The binder covers a face of a VOC family protein where β-strands, rich in aromatic and other nonpolar side chains, are bordered by loops carrying several charges. It is an 85-residue minibinder that meets this surface with its first two helices. Predictions, not laboratory measurements, supply every structure and outcome here.

Target sequence: MLRFTMTMLLCVLGGCAAMPATQSATTVEAPEDSMQLGNFSVSLAVKDLDASRAFYEALGFRVFGGDARTYLIMQNETSTIGLFQDMFDRNILTFNPGWDRAANPLPTFEDARDLQRTLKDRGLTFSTEADESTTGPTSFILVDPDGNPILIDQHVPRPSGTRN

Starting binder sequence: DRRARFRWFMIALRLFILYVRRRIRRIQRAIASGDPDALEEIIEELEEILEKFEAFLEEFDEIAEDPDDYDDFDDLFDFDDDDDD

Backbone model:
Amino acid sequence: MLRFTMTMLLCVLGGCAAMPATQSATTVEAPEDSMQLGNFSVSLAVKDLDASRAFYEALGFRVFGGDARTYLIMQNETSTIGLFQDMFDRNILTFNPGWDRAANPLPTFEDARDLQRTLKDRGLTFSTEADESTTGPTSFILVDPDGNPILIDQHVPRPSGTRN
Amino acid sequence: DRRARFRWFMIALRLFILYVRRRIRRIQRAIASGDPDALEEIIEELEEILEKFEAFLEEFDEIAEDPDDYDDFDDLFDFDDDDDD
Repeated sequence: MLRFTMTMLLCVLGGCAAMPATQSATTVEAPEDSMQLGNFSVSLAVKDLDASRAFYEALGFRVFGGDARTYLIMQNETSTIGLFQDMFDRNILTFNPGWDRAANPLPTFEDARDLQRTLKDRGLTFSTEADESTTGPTSFILVDPDGNPILIDQHVPRPSGTRN
Repeated sequence: DRRARFRWFMIALRLFILYVRRRIRRIQRAIASGDPDALEEIIEELEEILEKFEAFLEEFDEIAEDPDDYDDFDDLFDFDDDDDD
């Protein structure tokens, strides 16, 4: 018991004086093979916008955009959902490279065409592909093993800070 | 904020384009089937597409006419402000 207490005391004192620069140089917050797909939302297939709006308002979501006859964008503190009436039969996982959760442009991000190249090399199944010869807005759709669509939808051009 | 509304509108418009492409494929299959009932199905599909498209046009007009964000309107169509200088 006394040896455990002495060890903890030395770690606290040593930690203040012994924080090596190599610990701060690690890239622990970005795991190897992590990808920045962009701002996430789910696009929900709904039949009655008014009923679905009321349901998600009861969960603490608020309307953030859209048109009450066709679609609504709703957000709570952490999450974004889209409610889309009679537009598709399956819910869609949606990522927006280059936008934050308020759809403001980001100064740096991974371009959808670069993401696409990496994901093709990993052997993933695409329903649609971005034109990799372009630098403007673009999109592609992945299909997971269960047939769920994943839309990568970039509405900004390739980042200007990227050096070839 | 008009910029945010327009950007969410563009996301919704992307999903609408995907919807239209799927409906076009359904129409093509209905034409190829030779089924006498296919023509009625095609007309119903086209009418539904037009109704949704009209709703998107009305939303675009509403965004464009918002007086509180009038000064930002020209920026809605400039997708690469920082890069095209």

Binder residues are named by position, while a letter joined to a number, such as Y71, always means a target residue. The binder's first helix lies across the strands, from W99 to M87, and its second runs past D67, R69 and Y71. Each variant is built on and compared with the baseline, the best design so far, and its mutations are kept only if it does better.

Q: What do W to M at position 8, A to W at position 12 and K to I at position 52 do to predicted affinity?

A: They reduce it sharply. The M at position 8 keeps I73 but trades T80 and A103 for F64 and G65. The W at position 12 meets the same rings, Y71 and F84, as the small A did, so its bulk may force the shift seen in the pose. Position 52 loses its hydrogen bond to the Q85 backbone, and positions 56 and 59 lose contacts with Y71.

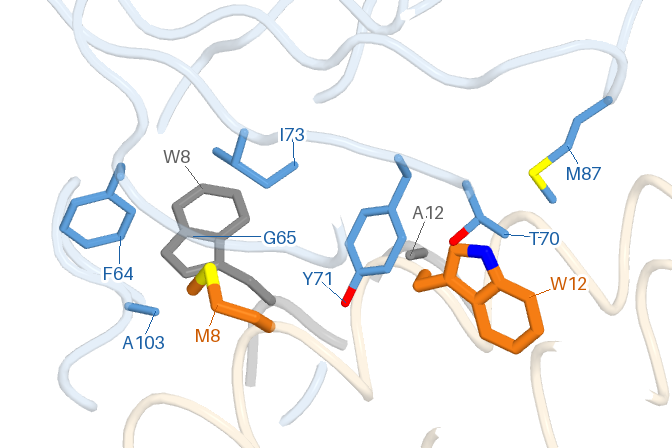
Mutations W to M at position 8 and A to W at position 12, with old side chains gray, new ones orange and target residues, including F64, Y71 and I73, blue. These views use one predicted model apiece and draw its polar contacts as dashes; a bond that most other predictions lack is treated as absent in the text.

Q: Do A to G at position 4 and I to M at position 11 help or harm modelled binding?

A: They help, and this variant becomes the baseline. Position 4 gives up only a faint touch on A102. The M at position 11 leaves N96 but stays against W99, which the W at position 8 now reaches too. A flexible M may let these rings settle together, though neither mutation is tested alone.

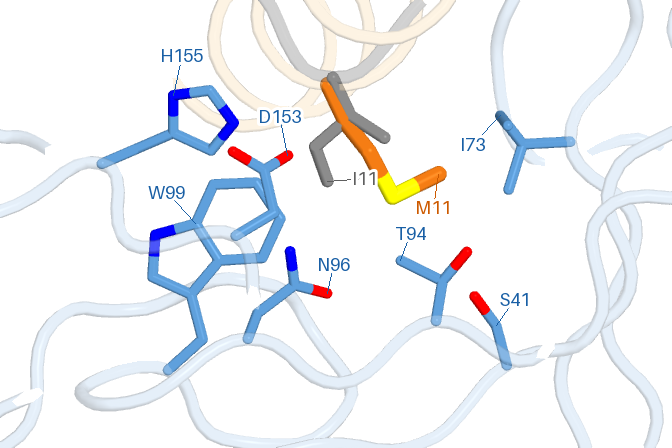
I to M at position 11, near N96 and W99.

Q: Are W to G at position 8, R to K at position 22 and F to L at position 77 likely to make the binder stickier?

A: No, it is predicted to be far less sticky. The W fills a broad patch formed by F64, I73, T80, W99 and A103, whereas G only grazes Y71 and I73. Position 22 also loses a salt bridge to D89, and position 77 stays off the target. Emptying that largely nonpolar patch is probably the main cost.

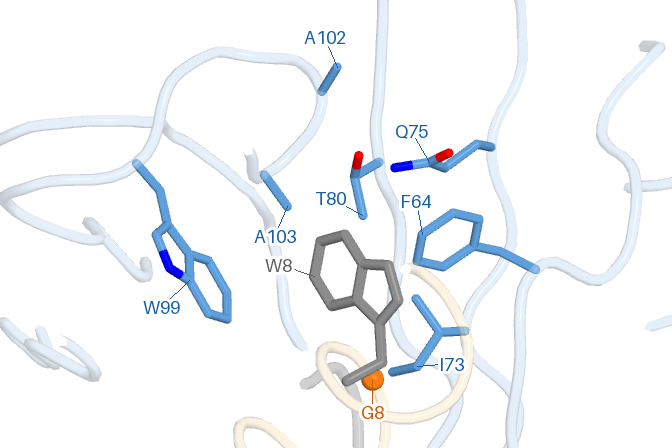
W to G at position 8, near F64, I73 and W99.

Q: Do F to G at position 77, F to V at position 79 and D to E at position 80 bring a gain in computed affinity?

A: No, it is essentially unchanged. These residues, in the third helix and the loop after it, make no lasting contact with the target before or after.

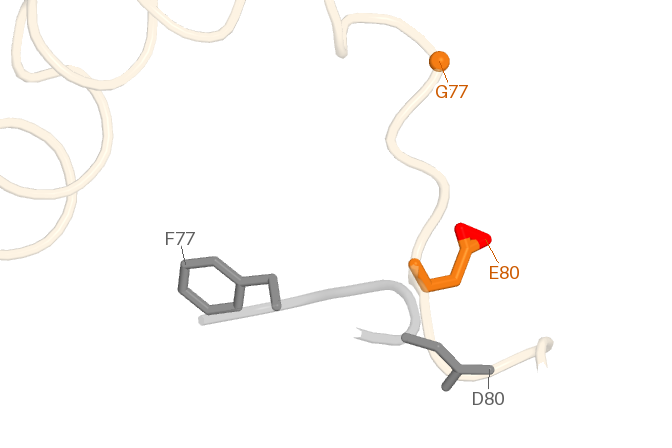
F to G at position 77 and D to E at position 80, with the old binder overlaid on the new pose and no target residue nearby.

Q: Do M to R at position 10, A to E at position 12 and R to E at position 14 strengthen predicted binding?

A: No, it gets far weaker, and the binder can no longer be placed reliably. In the baseline, position 10 rests on H155, position 12 meets Y71 and F84, and position 14 forms a salt bridge with D153. An acid would plausibly repel D153 and sit poorly against the rings, but the individual effects are unresolved.

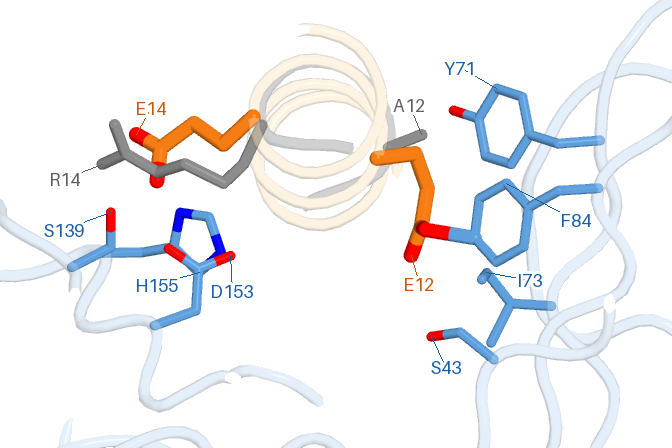
R to E at position 14 and A to E at position 12, with Y71, F84 and D153.

Q: What is the expected effect of R to K at position 3, F to V at position 77 and D to L at position 81?

A: Next to none. Neither the old nor the new side chains engage the target in this pose, which probably explains the indifference.

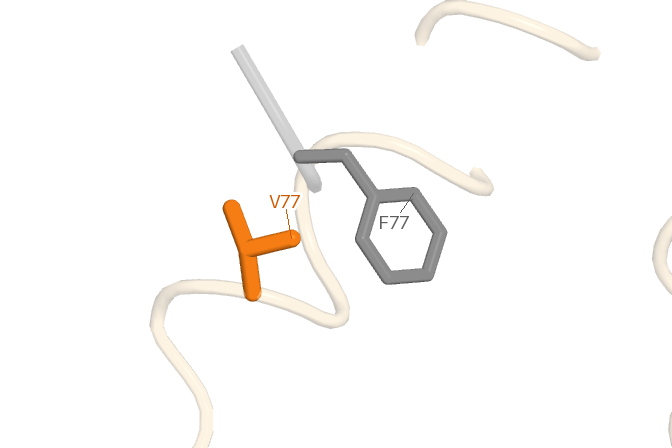
F to V at position 77, with the old binder overlaid on the new pose and no target residue nearby.

Q: What do L to I at position 18 and E to Q at position 62 do to predicted affinity?

A: They leave it about the same. The I covers I141 and L151 just as L does, suggesting that this nonpolar spot accepts either shape. Position 62 holds no lasting contact with or without its charge.

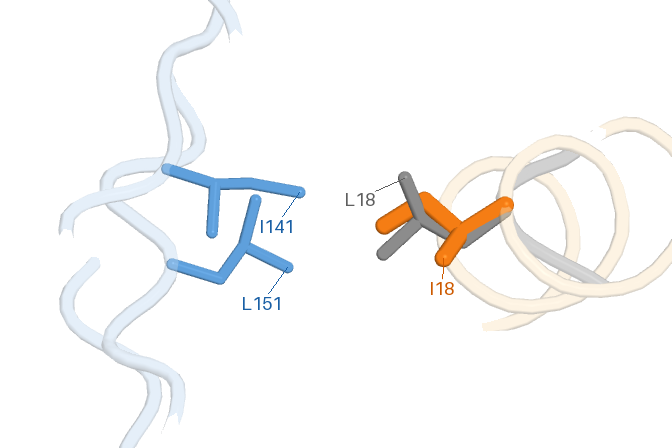
L to I at position 18, beside I141 and L151.

Q: Do M to T at position 10, R to S at position 14 and D to M at position 81 help or harm modelled binding?

A: Neither, really. The T stays against H155 and adds a hydrogen bond to it. The S gives up S139 and replaces the salt bridge to D153 with a hydrogen bond, while position 81 remains away from the target. Small hydroxyl groups seem adequate at this polar edge, at least as a pair.

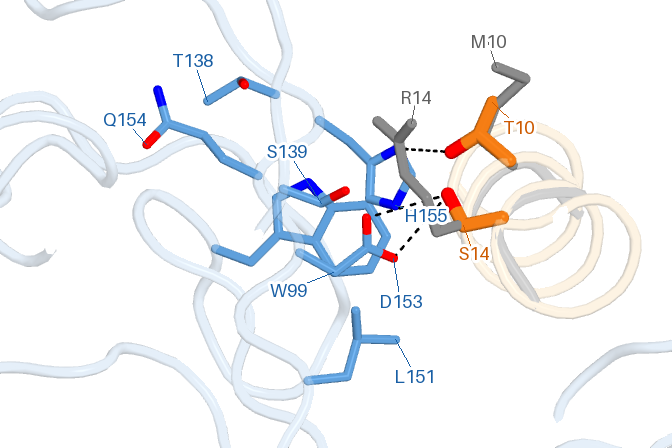
R to S at position 14 and M to T at position 10, near S139, D153 and H155.

Q: Are M to E at position 10 and E to S at position 59 likely to make the binder stickier?

A: No, it is predicted to be much less sticky. Position 10 still touches H155. The S at position 59 swaps a like-charge encounter with D67 for a hydrogen bond, but lets go of Y71, and position 56 loses that ring too. Holding Y71 may matter more than avoiding repulsion, although the new charge at position 10 could also contribute.

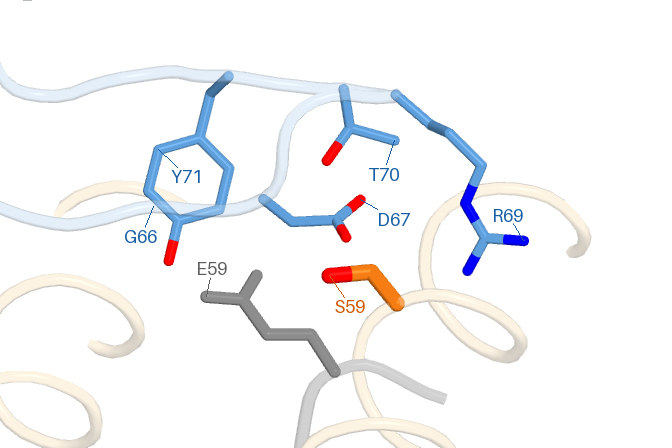
E to S at position 59, near D67, R69 and Y71.

Q: Do F to D at position 9, A to L at position 12 and D to R at position 81 bring a gain in computed affinity?

A: No, it falls steeply. Position 9 goes from brushing Y71 to hydrogen bonding with it, the L adds M87 to Y71 and F84, and position 81 touches nothing. Yet the pose moves, parting position 15 from L151, position 52 from M87 and position 56 from Y71. As with W, a larger residue at position 12 may wedge the helix out of place.

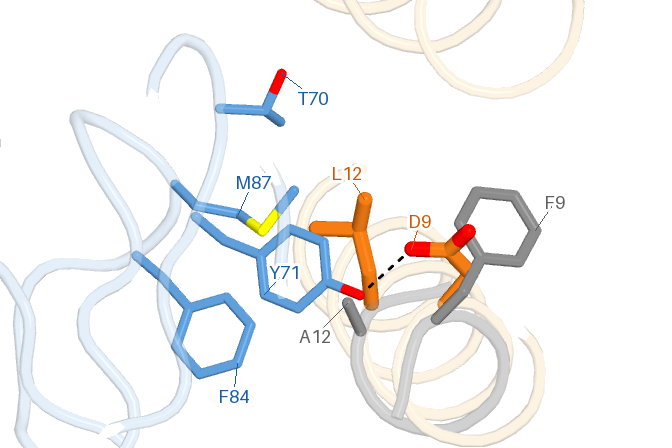
A to L at position 12 and F to D at position 9, near Y71, F84 and M87.

Q: Do R to K at position 7, R to A at position 14 and Y to D at position 19 strengthen predicted binding?

A: No, it gets weaker. The K keeps W99 and A103 but loses N104 and P105. Unlike the earlier S, the A at position 14 cannot hydrogen bond to D153, and position 19 now sets a charge against nonpolar M87. Either could outweigh the new contacts that positions 22 and 23 make with D86.

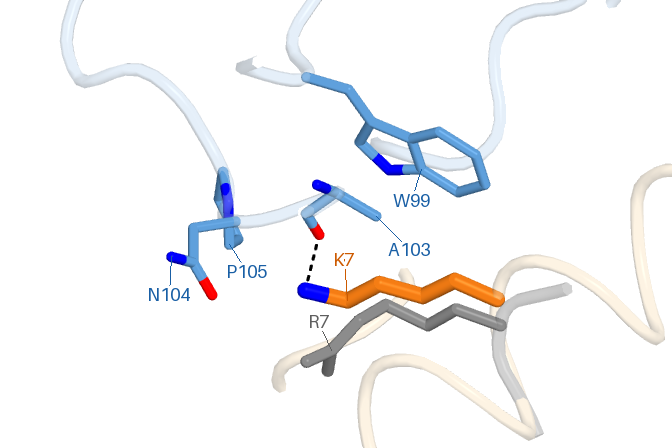
R to K at position 7, beside W99, A103, N104 and P105.

Q: What is the expected effect of W to V at position 8 and D to N at position 75?

A: They are expected to diminish binding. Position 75 lies off the interface, which points to position 8. The V reaches only F64 and G65, and seems too short to span the patch from I73 to W99. Positions 10 and 15 also slip off H155 and L151.

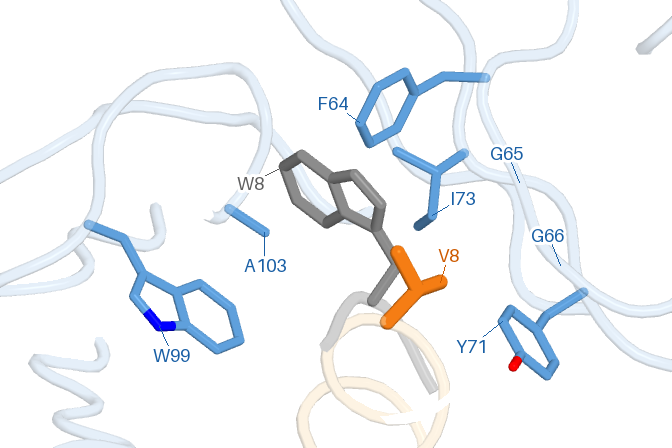
W to V at position 8, near F64, G65, I73 and W99.

Q: What do R to A at position 7, Y to G at position 19 and A to L at position 55 do to predicted affinity?

A: They raise it, and this variant becomes the baseline. The A at position 7 keeps only W99, but the R at position 3 takes over the hydrogen bonds to N104 and the A103 backbone. The G barely reaches M87, which Y rested against, while L turns a marginal contact with T70 into a firm one. The handover and the added packing may both help, but their shares are unknown.

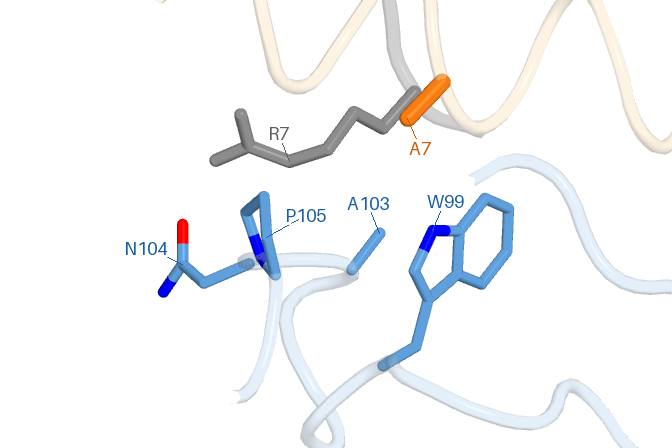
R to A at position 7, beside W99, A103, N104 and P105.

Q: Do R to K at position 3, M to L at position 11 and L to P at position 15 help or harm modelled binding?

A: They harm it badly. Position 3, now part of the interface, loses its hold on A103, N104 and P105. The L at position 11 keeps W99 and adds I73, but position 8 loses W99. The P at position 15 retains S43, F84 and L151 while leaving F88 and I92. Lacking a backbone NH, it probably also strains the helix.

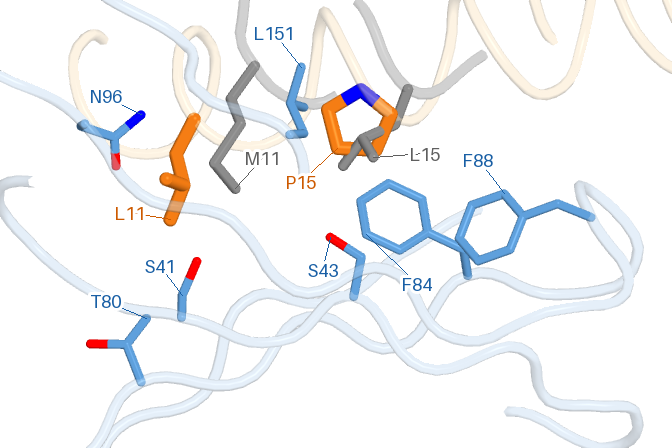
L to P at position 15 and M to L at position 11, with S43, F84, F88 and L151.

Q: Are W to Q at position 8 and L to Q at position 15 likely to make the binder stickier?

A: No, it is predicted to be far less sticky. The Q at position 8 only skims the area around F64 and Y71. At position 15, Q hydrogen bonds to S43 and T94 and keeps F84 and F88, but abandons I92 and L151. Those bonds apparently cannot repay the nonpolar contact lost at the two sites.

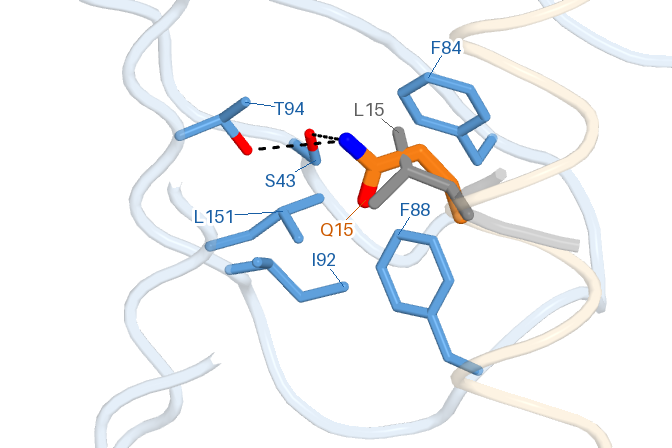
L to Q at position 15, among S43, F84, F88, I92, T94 and L151.

Q: Do L to I at position 18 and L to A at position 50 bring a gain in computed affinity?

A: No, it hardly moves. Position 18 keeps I141 and exchanges I92 for L151, one nonpolar neighbour for another. Position 50 does not touch the target in either form.

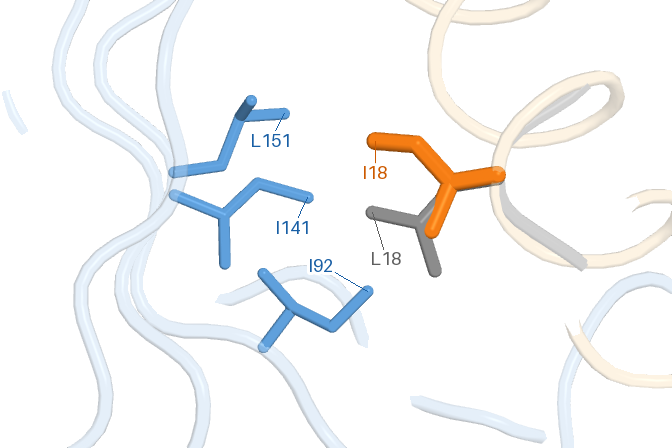
L to I at position 18, beside I92, I141 and L151.

Q: Do F to I at position 9 and L to A at position 15 strengthen predicted binding?

A: No, it weakens. Position 9 keeps its hydrogen bond to Y71, which is made through the backbone. The A at position 15 retains only F88, leaving S43, F84, I92 and L151, so an underfilled pocket is the likelier cause. Position 8 also loses W99.

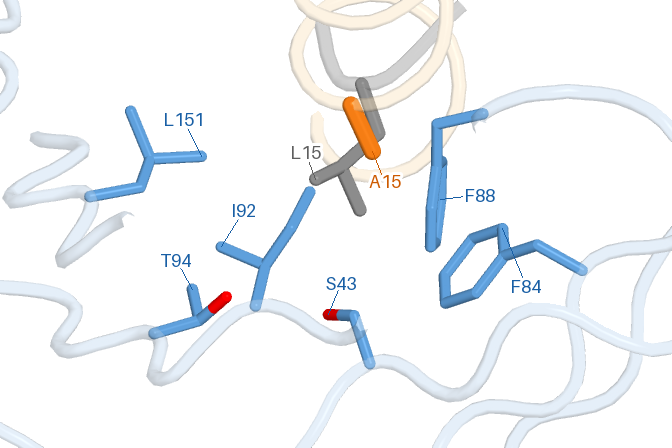
L to A at position 15, among F84, F88, I92 and L151.

Q: What is the expected effect of M to L at position 10 and R to H at position 26?

A: Little or none. The L rests on H155 as M does, and position 26 loses only a glancing contact with D89, so little seems to be at stake.

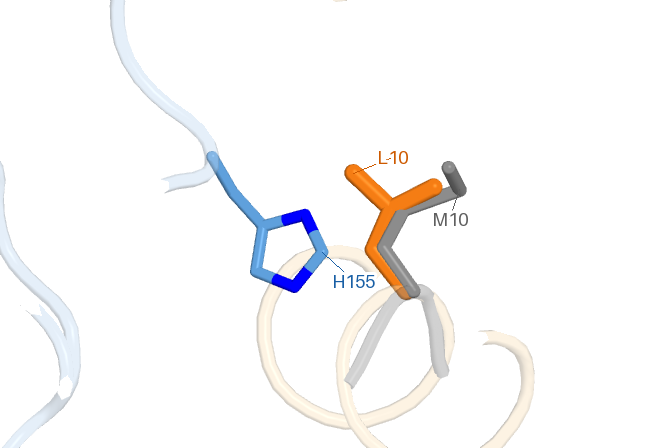
M to L at position 10, beside H155.

The best design overall carries A to G at position 4, R to A at position 7, I to M at position 11, Y to G at position 19 and A to L at position 55. It is predicted to bind far better than the start, with a confidently modelled interface.

Final binder sequence: DRRGRFAWFMMALRLFILGVRRRIRRIQRAIASGDPDALEEIIEELEEILEKFELFLEEFDEIAEDPDDYDDFDDLFDFDDDDDD

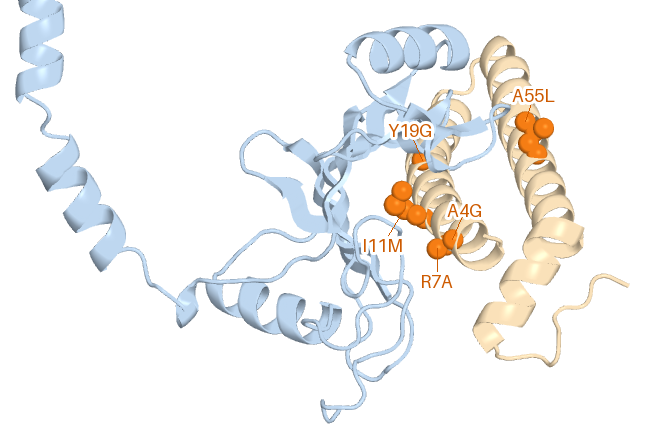
The final complex, with the target pale blue, the binder pale orange and side chains that differ from the start as orange spheres.

For this target, the predictions favor a nonpolar core on the first helix: a large W at position 8 spanning F64, I73 and W99, an M at position 11 against W99, a small A at position 12 against Y71 and F84, and an L at position 15 among F84, F88, I92 and L151. Position 18 takes L or I. Around that core, they favor R at position 3, paired with A at position 7, to hold the A103 loop, a hydrogen bond donor at position 14 for D153, and an uncharged residue at position 10. On the second helix, the favored design has K at position 52 for the Q85 backbone, L at position 55 for T70, and F and E at positions 56 and 59 for Y71.

Most of these preferences are inferred from mutations made together. With that caution, the predictions argue against shrinking positions 8 and 15 or making them polar, enlarging position 12, putting P in the first helix, facing D153 with an acid, or giving up the hold on Y71.